# Nanobody variants against a Bacteroidota HPt domain-containing protein

The target is an HPt domain-containing protein from Bacteroidota.

Target sequence: MDDKNNLIDLTYLNEISDGSNELIHDLIHLFFVQIPEYQAALNDLHDKKDWFNLGRMAHKAKAAILMVGMQELAQELKKLEENAKEEKNIHEYKEIIVKFVRDSNAAIKELQEIKNKL

Starting nanobody, numbered sequentially rather than by an antibody scheme: QVQLVETGGGLVQPGGSLRLSCTASGFTSRVLPMNWVRQAPGKGLEWLSGITHKGSIISYADSVKGRFTISRDNAKNTLYLQMNSLQPDDTAVYFCARGLLWHKEPELDDFVYWGQGTQVTVSS

Predicted complex (target, then binder):
């Protein structure tokens, strides 16, 4: 498996925490709790063809991804959110969900390393 | 646990004023943006105003600009909405809400944490 580093940009987390390691730890923990839930929900909603709620869930996942500075993945989630709202390009939804799962899992690993150094 | 509790609602005559409070608890009380949202009878949710974690950036919906003032007191973990020149169209349940990110003009799906709401009634 290719080793990918530097997915995470802590700029926002540092801003809202005033650089407090305790608050950054808590925000990273929030990410660890939320991401598996979003992964499961996105796949389930896609399997059910619930495009309205898929778009709403993509919106929520995008906010978590932006919190940790993953701009490119956030743009893919924005595309999913907007297309699902209009039921356009349905054949592309699964690819975006697969990318989200892969890249957010990589983000969890990178954030664990960051958390351990704080 | 993140909890948001609104207080200060009530019945007021047109032209009157009310001050709403929202008390936040939990680890995110100081660090996440805070917002006011309302729901008028038979209508959808309407975002009114937001304020950043440090209070340095404030935004208002056009419908309330000049009449409503948002503020926060981080020492008390409390958000305020001063509402002046109230009209019957301001009758609604008022909620405080928080999202993970700051938005100048947020969408309702941006909000992760919601209070229970407080009723404001402006009798005509």
């Amino acid at each position: 498996m290719d080793d990918k580093n530097n997915l995470i940009d802590l700029t926002y987390l540092n801003e809202i925490s005033d650089g407090s390691n305790e608050l950054i730890h808590d925000l990273i923990h929030l990410f660890f709790v939320q991401i598996p839930e979003y992964q499961a929900a996105l796949n389930d909603l896609h399997d059910k063809k619930d495009w309205f709620n898929l778009g709403r869930m993509a919106h929520k996942a995008k906010a978590a991804i932006l919190m940790v500075g993953m701009q490119e993945l956030a743009q893919e989630l924005k595309k999913l959110e907007e297309n699902a709202k209009e039921e356009k390009n349905i054949h592309e939804y699964k690819e975006i969900i697969v990318k989200f799962v892969r890249d957010s899992n990589a983000a969890i690993k990178e954030l664990q390393e960051i958390k351990n150094k704080l | 646990q993140v909890q948001l509790v609104e207080t200060g609602g009530g019945l007021v005559q047109p032209g009157g004023s009310l001050r709403l409070s929202c008390t936040a608890s939990g680890f995110t009380s100081r660090v996440l943006p805070m917002n006011w949202v309302r729901q008028a009878p038979g209508k959808g949710l309407e975002w009114l105003s937001g304020i950043t974690h440090k209070g340095s950036i404030i935004s208002y919906a056009d419908s309330v600009k000049g009449r409503f003032t948002i503020s926060r007191d981080n020492a008390k973990n409390t958000l305020y909405l001063q509402m002046n020149s109230l009209q019957p169209d301001d009758t609604a349940v008022y909620f405080c809400a928080r999202g993970l990110l700051w938005h100048k003009e947020p969408e309702l799906d941006d909000f992760v944490y919601w209070g229970q709401g407080t009723q404001v009634t402006v009798s005509s």

Every structure and outcome here reflects a computed prediction of the interface, not a laboratory measurement.

## CDR1 and the CDR3 leucines

Round 1 makes P33->L in the binder's CDR1, where the proline only grazes the target's Y12. With this mutation, predicted binding goes down. The variant cannot be placed reliably on the target. Since the proline makes so little contact, its value may lie in holding the loop's shape.

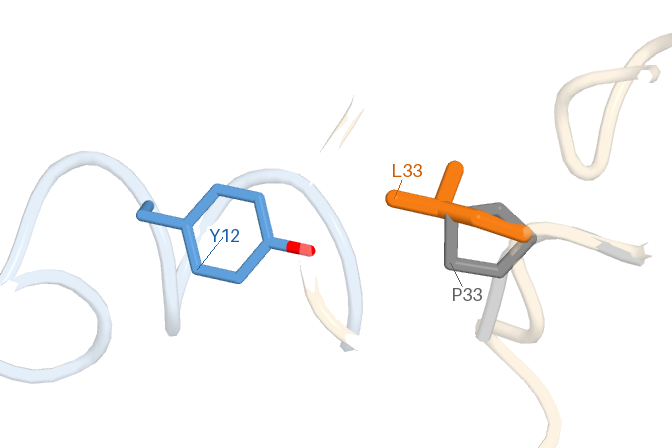
P33->L overlaid on the earlier design's pose, with the old side chain in gray, the new one in orange and the target's Y12 in blue. Each close-up shows one of several predicted models, with close polar atoms joined by dashes; some don't hold up in repeat predictions, and the text doesn't count them.

Round 2 tries L101->N in CDR3, where the leucine rests against the target's Y12, A63, L66 and M67. Under this mutation, modelled binding is worse. No dependable pose emerges, but a polar amide is probably a poor substitute for leucine on such a nonpolar patch.

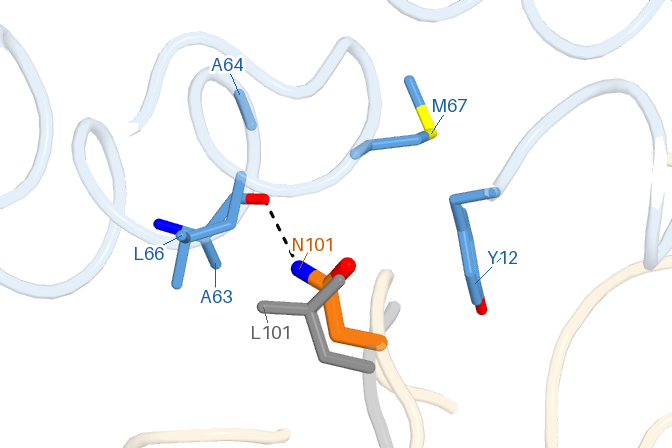
L101->N beside the target's Y12, A63, A64, L66 and M67.

Round 3 changes the neighbor, L100->M. This leucine packs against the target's L30, A63, A64 and M67, and a backbone hydrogen bond links it to Y12. Relative to the start, the mutation lowers predicted affinity. The new contacts are uncertain. Methionine is also hydrophobic, so the site may prefer leucine's branched shape to a longer, more flexible chain.

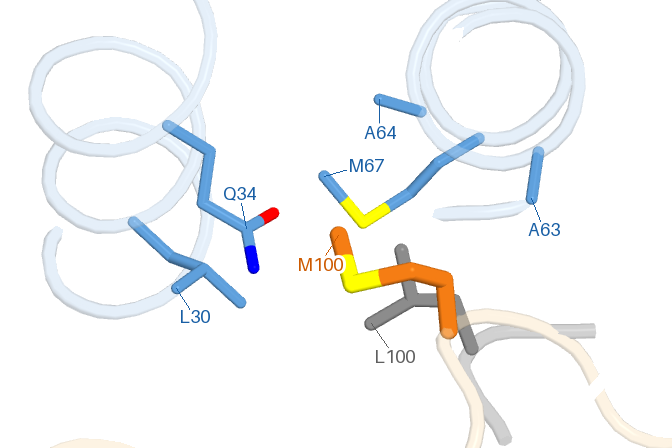
L100->M among the target's L30, Q34, A63, A64 and M67.

Round 4 combines H53->W in CDR2 with L101->Q. The histidine lies against the target's I16, and the leucine covers the patch around L66 and M67. With both applied, binding is expected to go down. The pose is unresolved and neither mutation is isolated, though glutamine plausibly shares asparagine's problem of polarity.

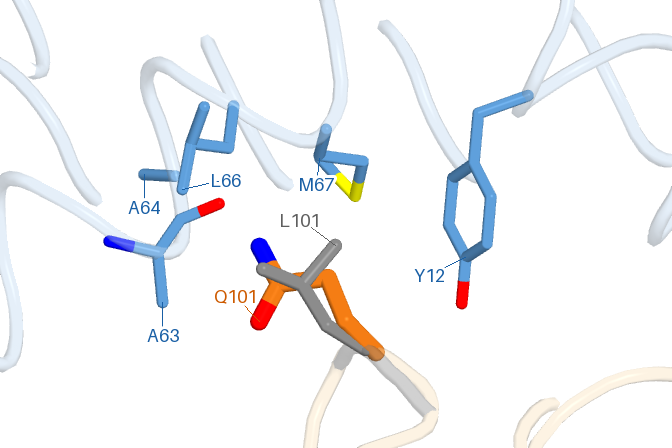
L101->Q overlaid on the earlier design's pose, with the target's Y12, A63, A64, L66 and M67.

## Polar contacts and the hydrophobic patch

Round 5 makes D110->S in CDR3, replacing an aspartate that hydrogen-bonds to the target's H59. Predicted binding falls, and the variant has no well-defined placement. Serine is shorter and uncharged, so it may give up both reach and attraction to a helix that also carries the target's R56 and K60.

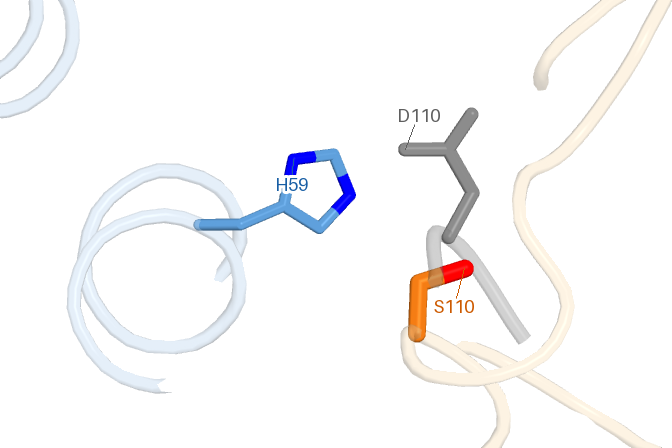
D110->S near the target's H59.

Round 6 tries L101->D, again replacing the leucine that meets the target's Y12, A63, L66 and M67. Modelled binding is far worse. There is no trustworthy pose to inspect, but burying a charge on a nonpolar surface generally costs more than burying an amide, which would explain the larger drop.

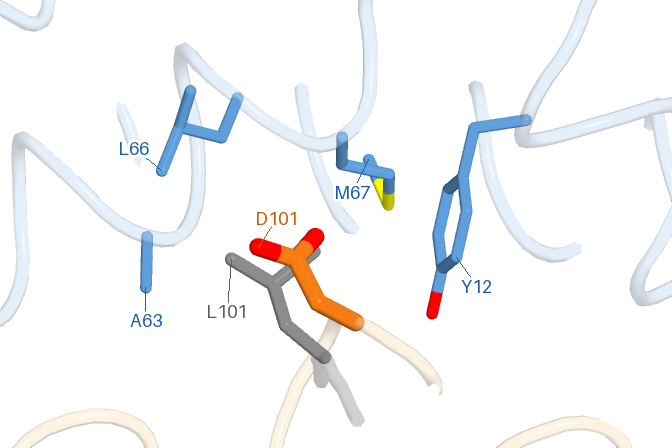
L101->D facing the target's Y12, A63, L66 and M67.

Round 7 makes R30->H in CDR1, where the arginine just brushes the target's L23. The mutation keeps predicted affinity near baseline and is not carried forward. The histidine does pack against L23, and two hydrogen bonds involving backbone appear, from the binder's H53 to the target's I16 and from the binder's D109 to the target's K60. These extra contacts bring no clear advantage.

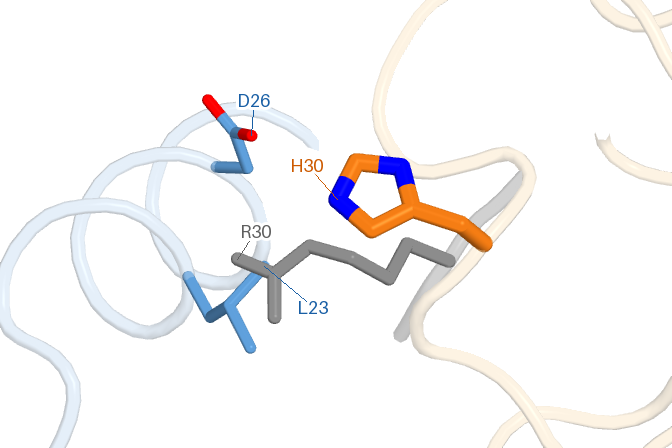
R30->H with the target's L23 and D26, the old binder overlaid on the new pose.

Round 8 pairs H53->T with D110->G, changing the residues that lean on the target's I16 and hydrogen-bond to its H59, respectively. With both applied, binding is predicted to go down. The new arrangement is unclear. Glycine has no side chain to offer H59, but the change at binder position 53 could contribute too.

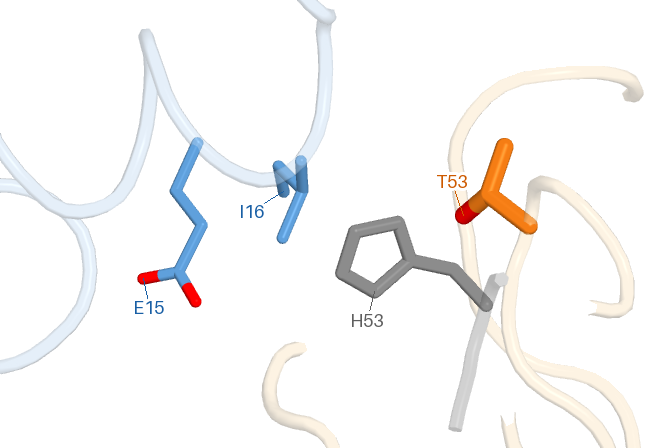
H53->T beside the target's E15 and I16.

Round 9 makes L100->H, at the leucine that sits among the target's L30, A63, A64 and M67. Computed binding goes down, with no reliable pose. A flat, polar ring probably fits this surface poorly, and together with the methionine result it suggests that shape matters here as well as hydrophobicity.

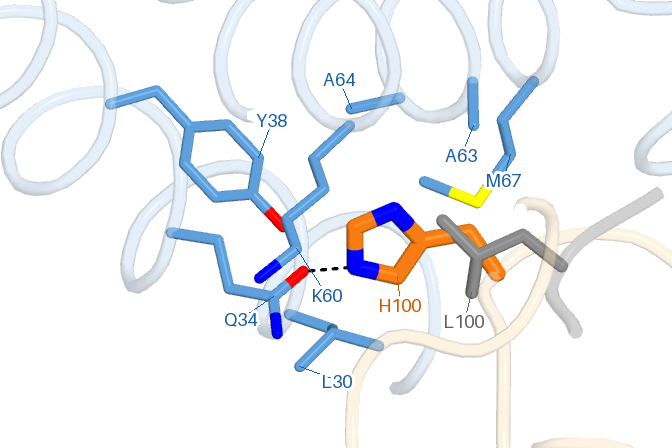
L100->H with the target's L30, Q34, Y38, K60, A63, A64 and M67.

Round 10 combines V31->Y in CDR1 with W102->M in CDR3. The valine packs against the target's I16 and L23, while the tryptophan only skims Y12. Under this pair, predicted binding is far worse. The contacts cannot be assigned. Tyrosine may be too bulky for the valine's place, or the tryptophan may support CDR3, and this round cannot separate the two.

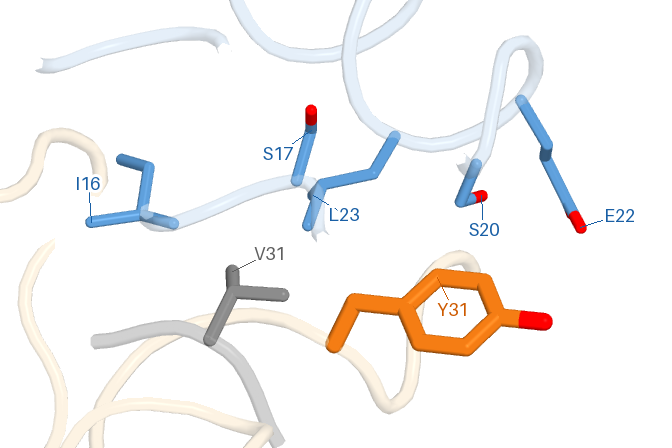
V31->Y near the target's I16, S17, S20, E22 and L23.

Round 11 tries L101->Y at the leucine covering the target's Y12, A63, L66 and M67. The mutation lowers predicted affinity, so the starting sequence is still the best design so far. The pose is again uncertain. With amides, an acid and an aromatic ring all faring worse, this spot appears to suit a medium-sized aliphatic side chain.

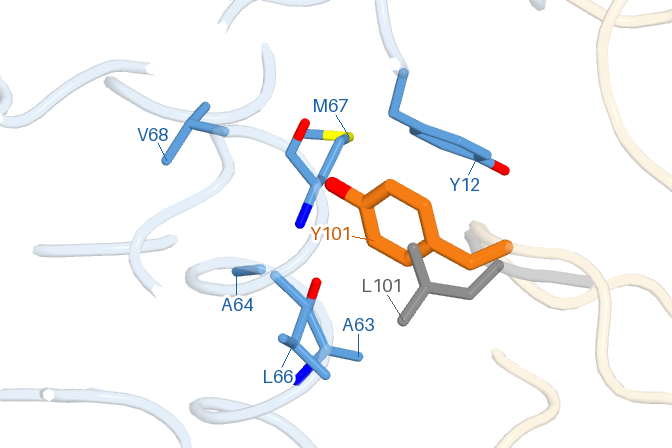
L101->Y overlaid on the earlier design's pose, with the target's Y12, A63, A64, L66, M67 and V68.

## CDR1 beside the target's L23

Round 12 makes R30->S, replacing the arginine that lightly touches the target's L23. Binding is predicted to go up, and this becomes the best design so far. Serine makes equally little contact with L23, so the contacts do not explain the gain. Because histidine made little difference, small size or an effect on the loop is a likelier cause than loss of charge alone.

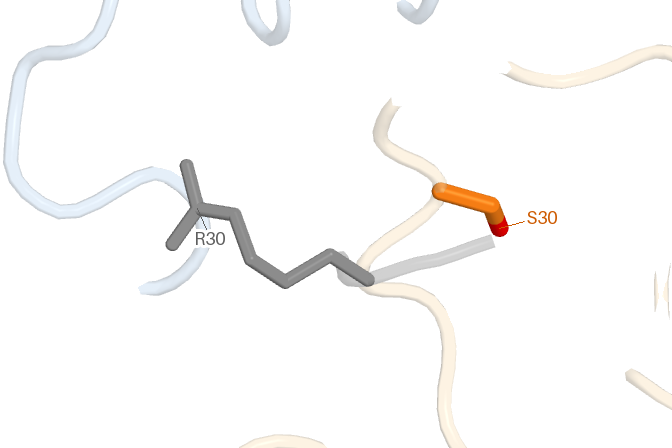
R30->S with the old binder overlaid on the new pose and no target residue close enough to draw.

Round 13 adds V31->A to that design, at the valine lying against the target's I16 and L23. Modelled binding goes up, and the mutation is kept. Alanine only brushes the target's I16, L23 and L27, while the binder's K54 gains packing against the target's D18. A smaller side chain may let the neighboring loops settle more comfortably, which would also fit the poor showing of the pair containing tyrosine here.

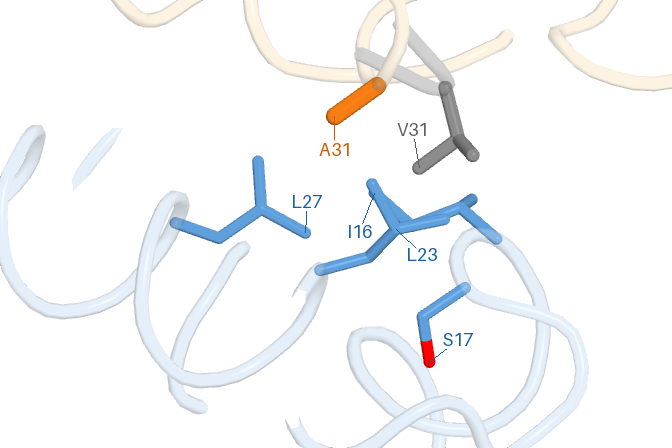
V31->A with the target's I16, S17, L23 and L27.

## CDR2 and CDR3 opposite polar target residues

Round 14 tries D110->N, exchanging the aspartate that hydrogen-bonds to the target's H59 for its amide counterpart. Predicted binding is worse, so the aspartate stays. Asparagine keeps the hydrogen bond and packs against H59. Elsewhere, however, the binder's L100 loses its packing on the target's A63, and the binder's F111 and Y113 lose hydrogen bonds to the target's K60 and Q34, respectively. As the size hardly changes, the negative charge probably matters beyond the one hydrogen bond.

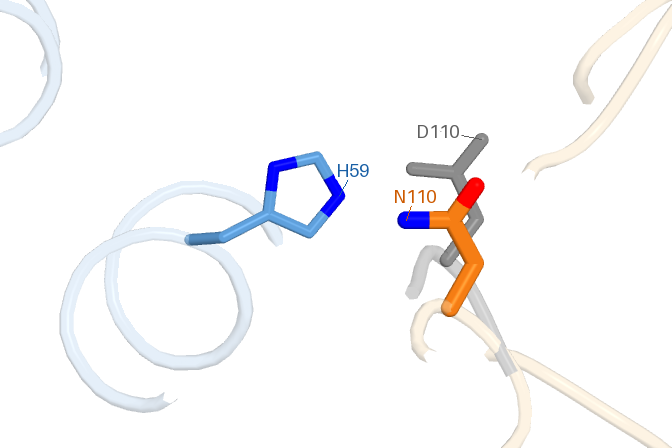
D110->N next to the target's H59.

Round 15 makes I57->K in CDR2, where the isoleucine has no consistent contact with the target. Against the best design so far, the mutation raises predicted affinity and is carried forward. Lysine forms a salt bridge with the target's E15, and the binder's A31 now packs against the target's L23. The likely benefit is that a long, positive side chain reaches an acid that isoleucine could not engage.

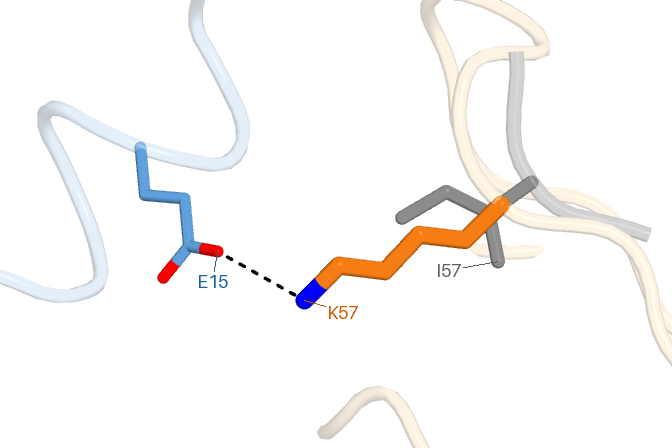
I57->K and the target's E15.

Round 16 combines T52->N in CDR2 with V112->D in CDR3. The threonine makes no lasting target contact, and the valine only grazes the target's Q34 and Y38. With both applied, binding is expected to go up, and both are kept. D112 hydrogen-bonds to Q34, while N52 still has no steady partner. The binder's T28 gains packing on the target's L23, as do its A31 and H53 on I16, while its F27, H53 and K54 lose packing on the target's H29, L23 and D18, respectively. The new hydrogen bond is a plausible contributor, but neither mutation is tested alone.

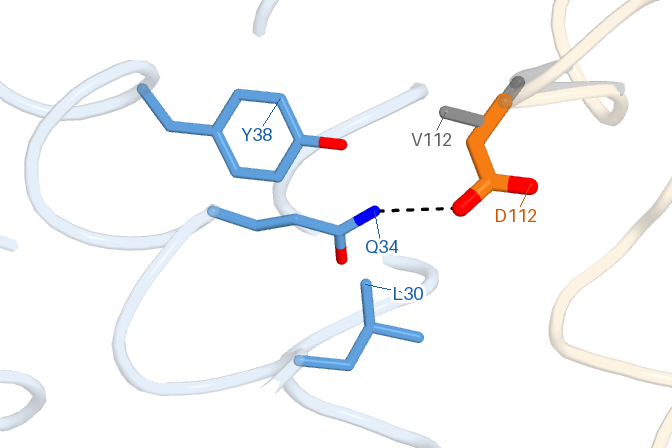
V112->D near the target's L30, Q34 and Y38.

Round 17 makes D110->Y, at the aspartate hydrogen-bonded to the target's H59. Predicted binding goes down sharply, and the mutation is dropped. Tyrosine still hydrogen-bonds to H59 and packs against it, but the binder's R98 loses its packing on the target's L30. The binder's E107 also leaves the like-charged E81 of the target, which ought to help, so the contacts explain the drop only partly. Lost charge fits every substitution at position 110, and added bulk may make this one more costly.

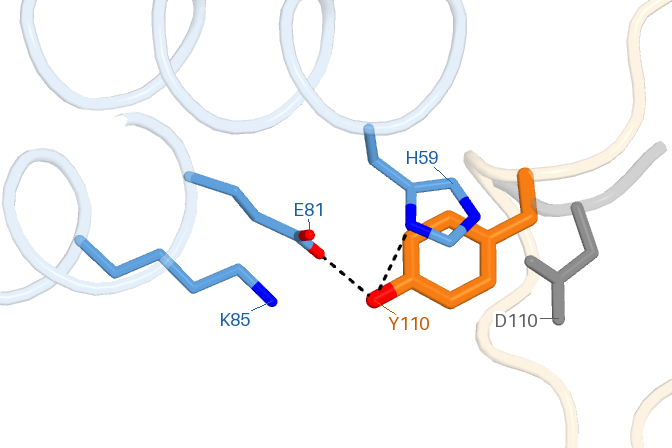
D110->Y with the target's H59, E81 and K85.

## The interface as a whole

The best design overall comes from round 16 and carries R30->S, V31->A, T52->N, I57->K and V112->D. Its predicted binding is far better than that of the start, and its interface is modelled with confidence.

Final sequence: QVQLVETGGGLVQPGGSLRLSCTASGFTSSALPMNWVRQAPGKGLEWLSGINHKGSKISYADSVKGRFTISRDNAKNTLYLQMNSLQPDDTAVYFCARGLLWHKEPELDDFDYWGQGTQVTVSS

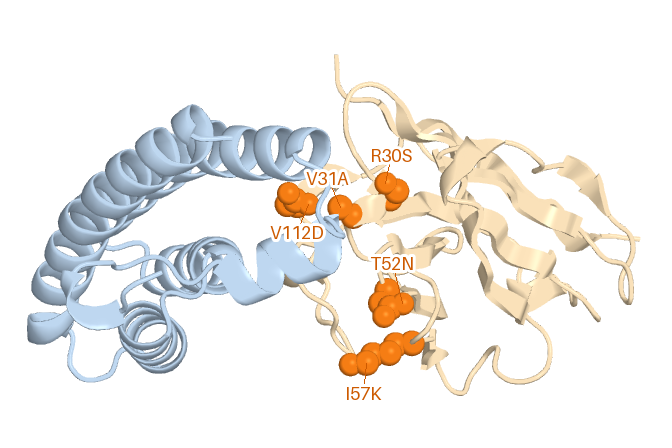
The final complex, with the target in pale blue, the binder in pale orange and the side chains that differ from the start as orange spheres.

The predictions favor a binder that sets two CDR3 leucines against the target's helices. L100 covers the target's A63, A64 and M67 and makes a backbone hydrogen bond with Y12, while L101 covers Y12, A63, L66 and M67. Alongside them, the favored design has three aspartates: D109 forms a salt bridge with the target's R56, D110 hydrogen-bonds to H59, and D112 to Q34. The case is strongest for D110, since D109 is never varied and D112 arrives together with N52.

In CDR1, the predictions favor small side chains, serine at 30 and alanine at 31, near the target's I16, L23 and L27, with proline retained at 33. In CDR2, H53 rests on the target's I16, and lysine is favored at 57, although its salt bridge to E15 is not among the final model's steady contacts. They disfavor polar, charged or aromatic replacements for the binder's L101, methionine or histidine for L100, loss of the negative charge at 110 and, more tentatively, bulk at 31.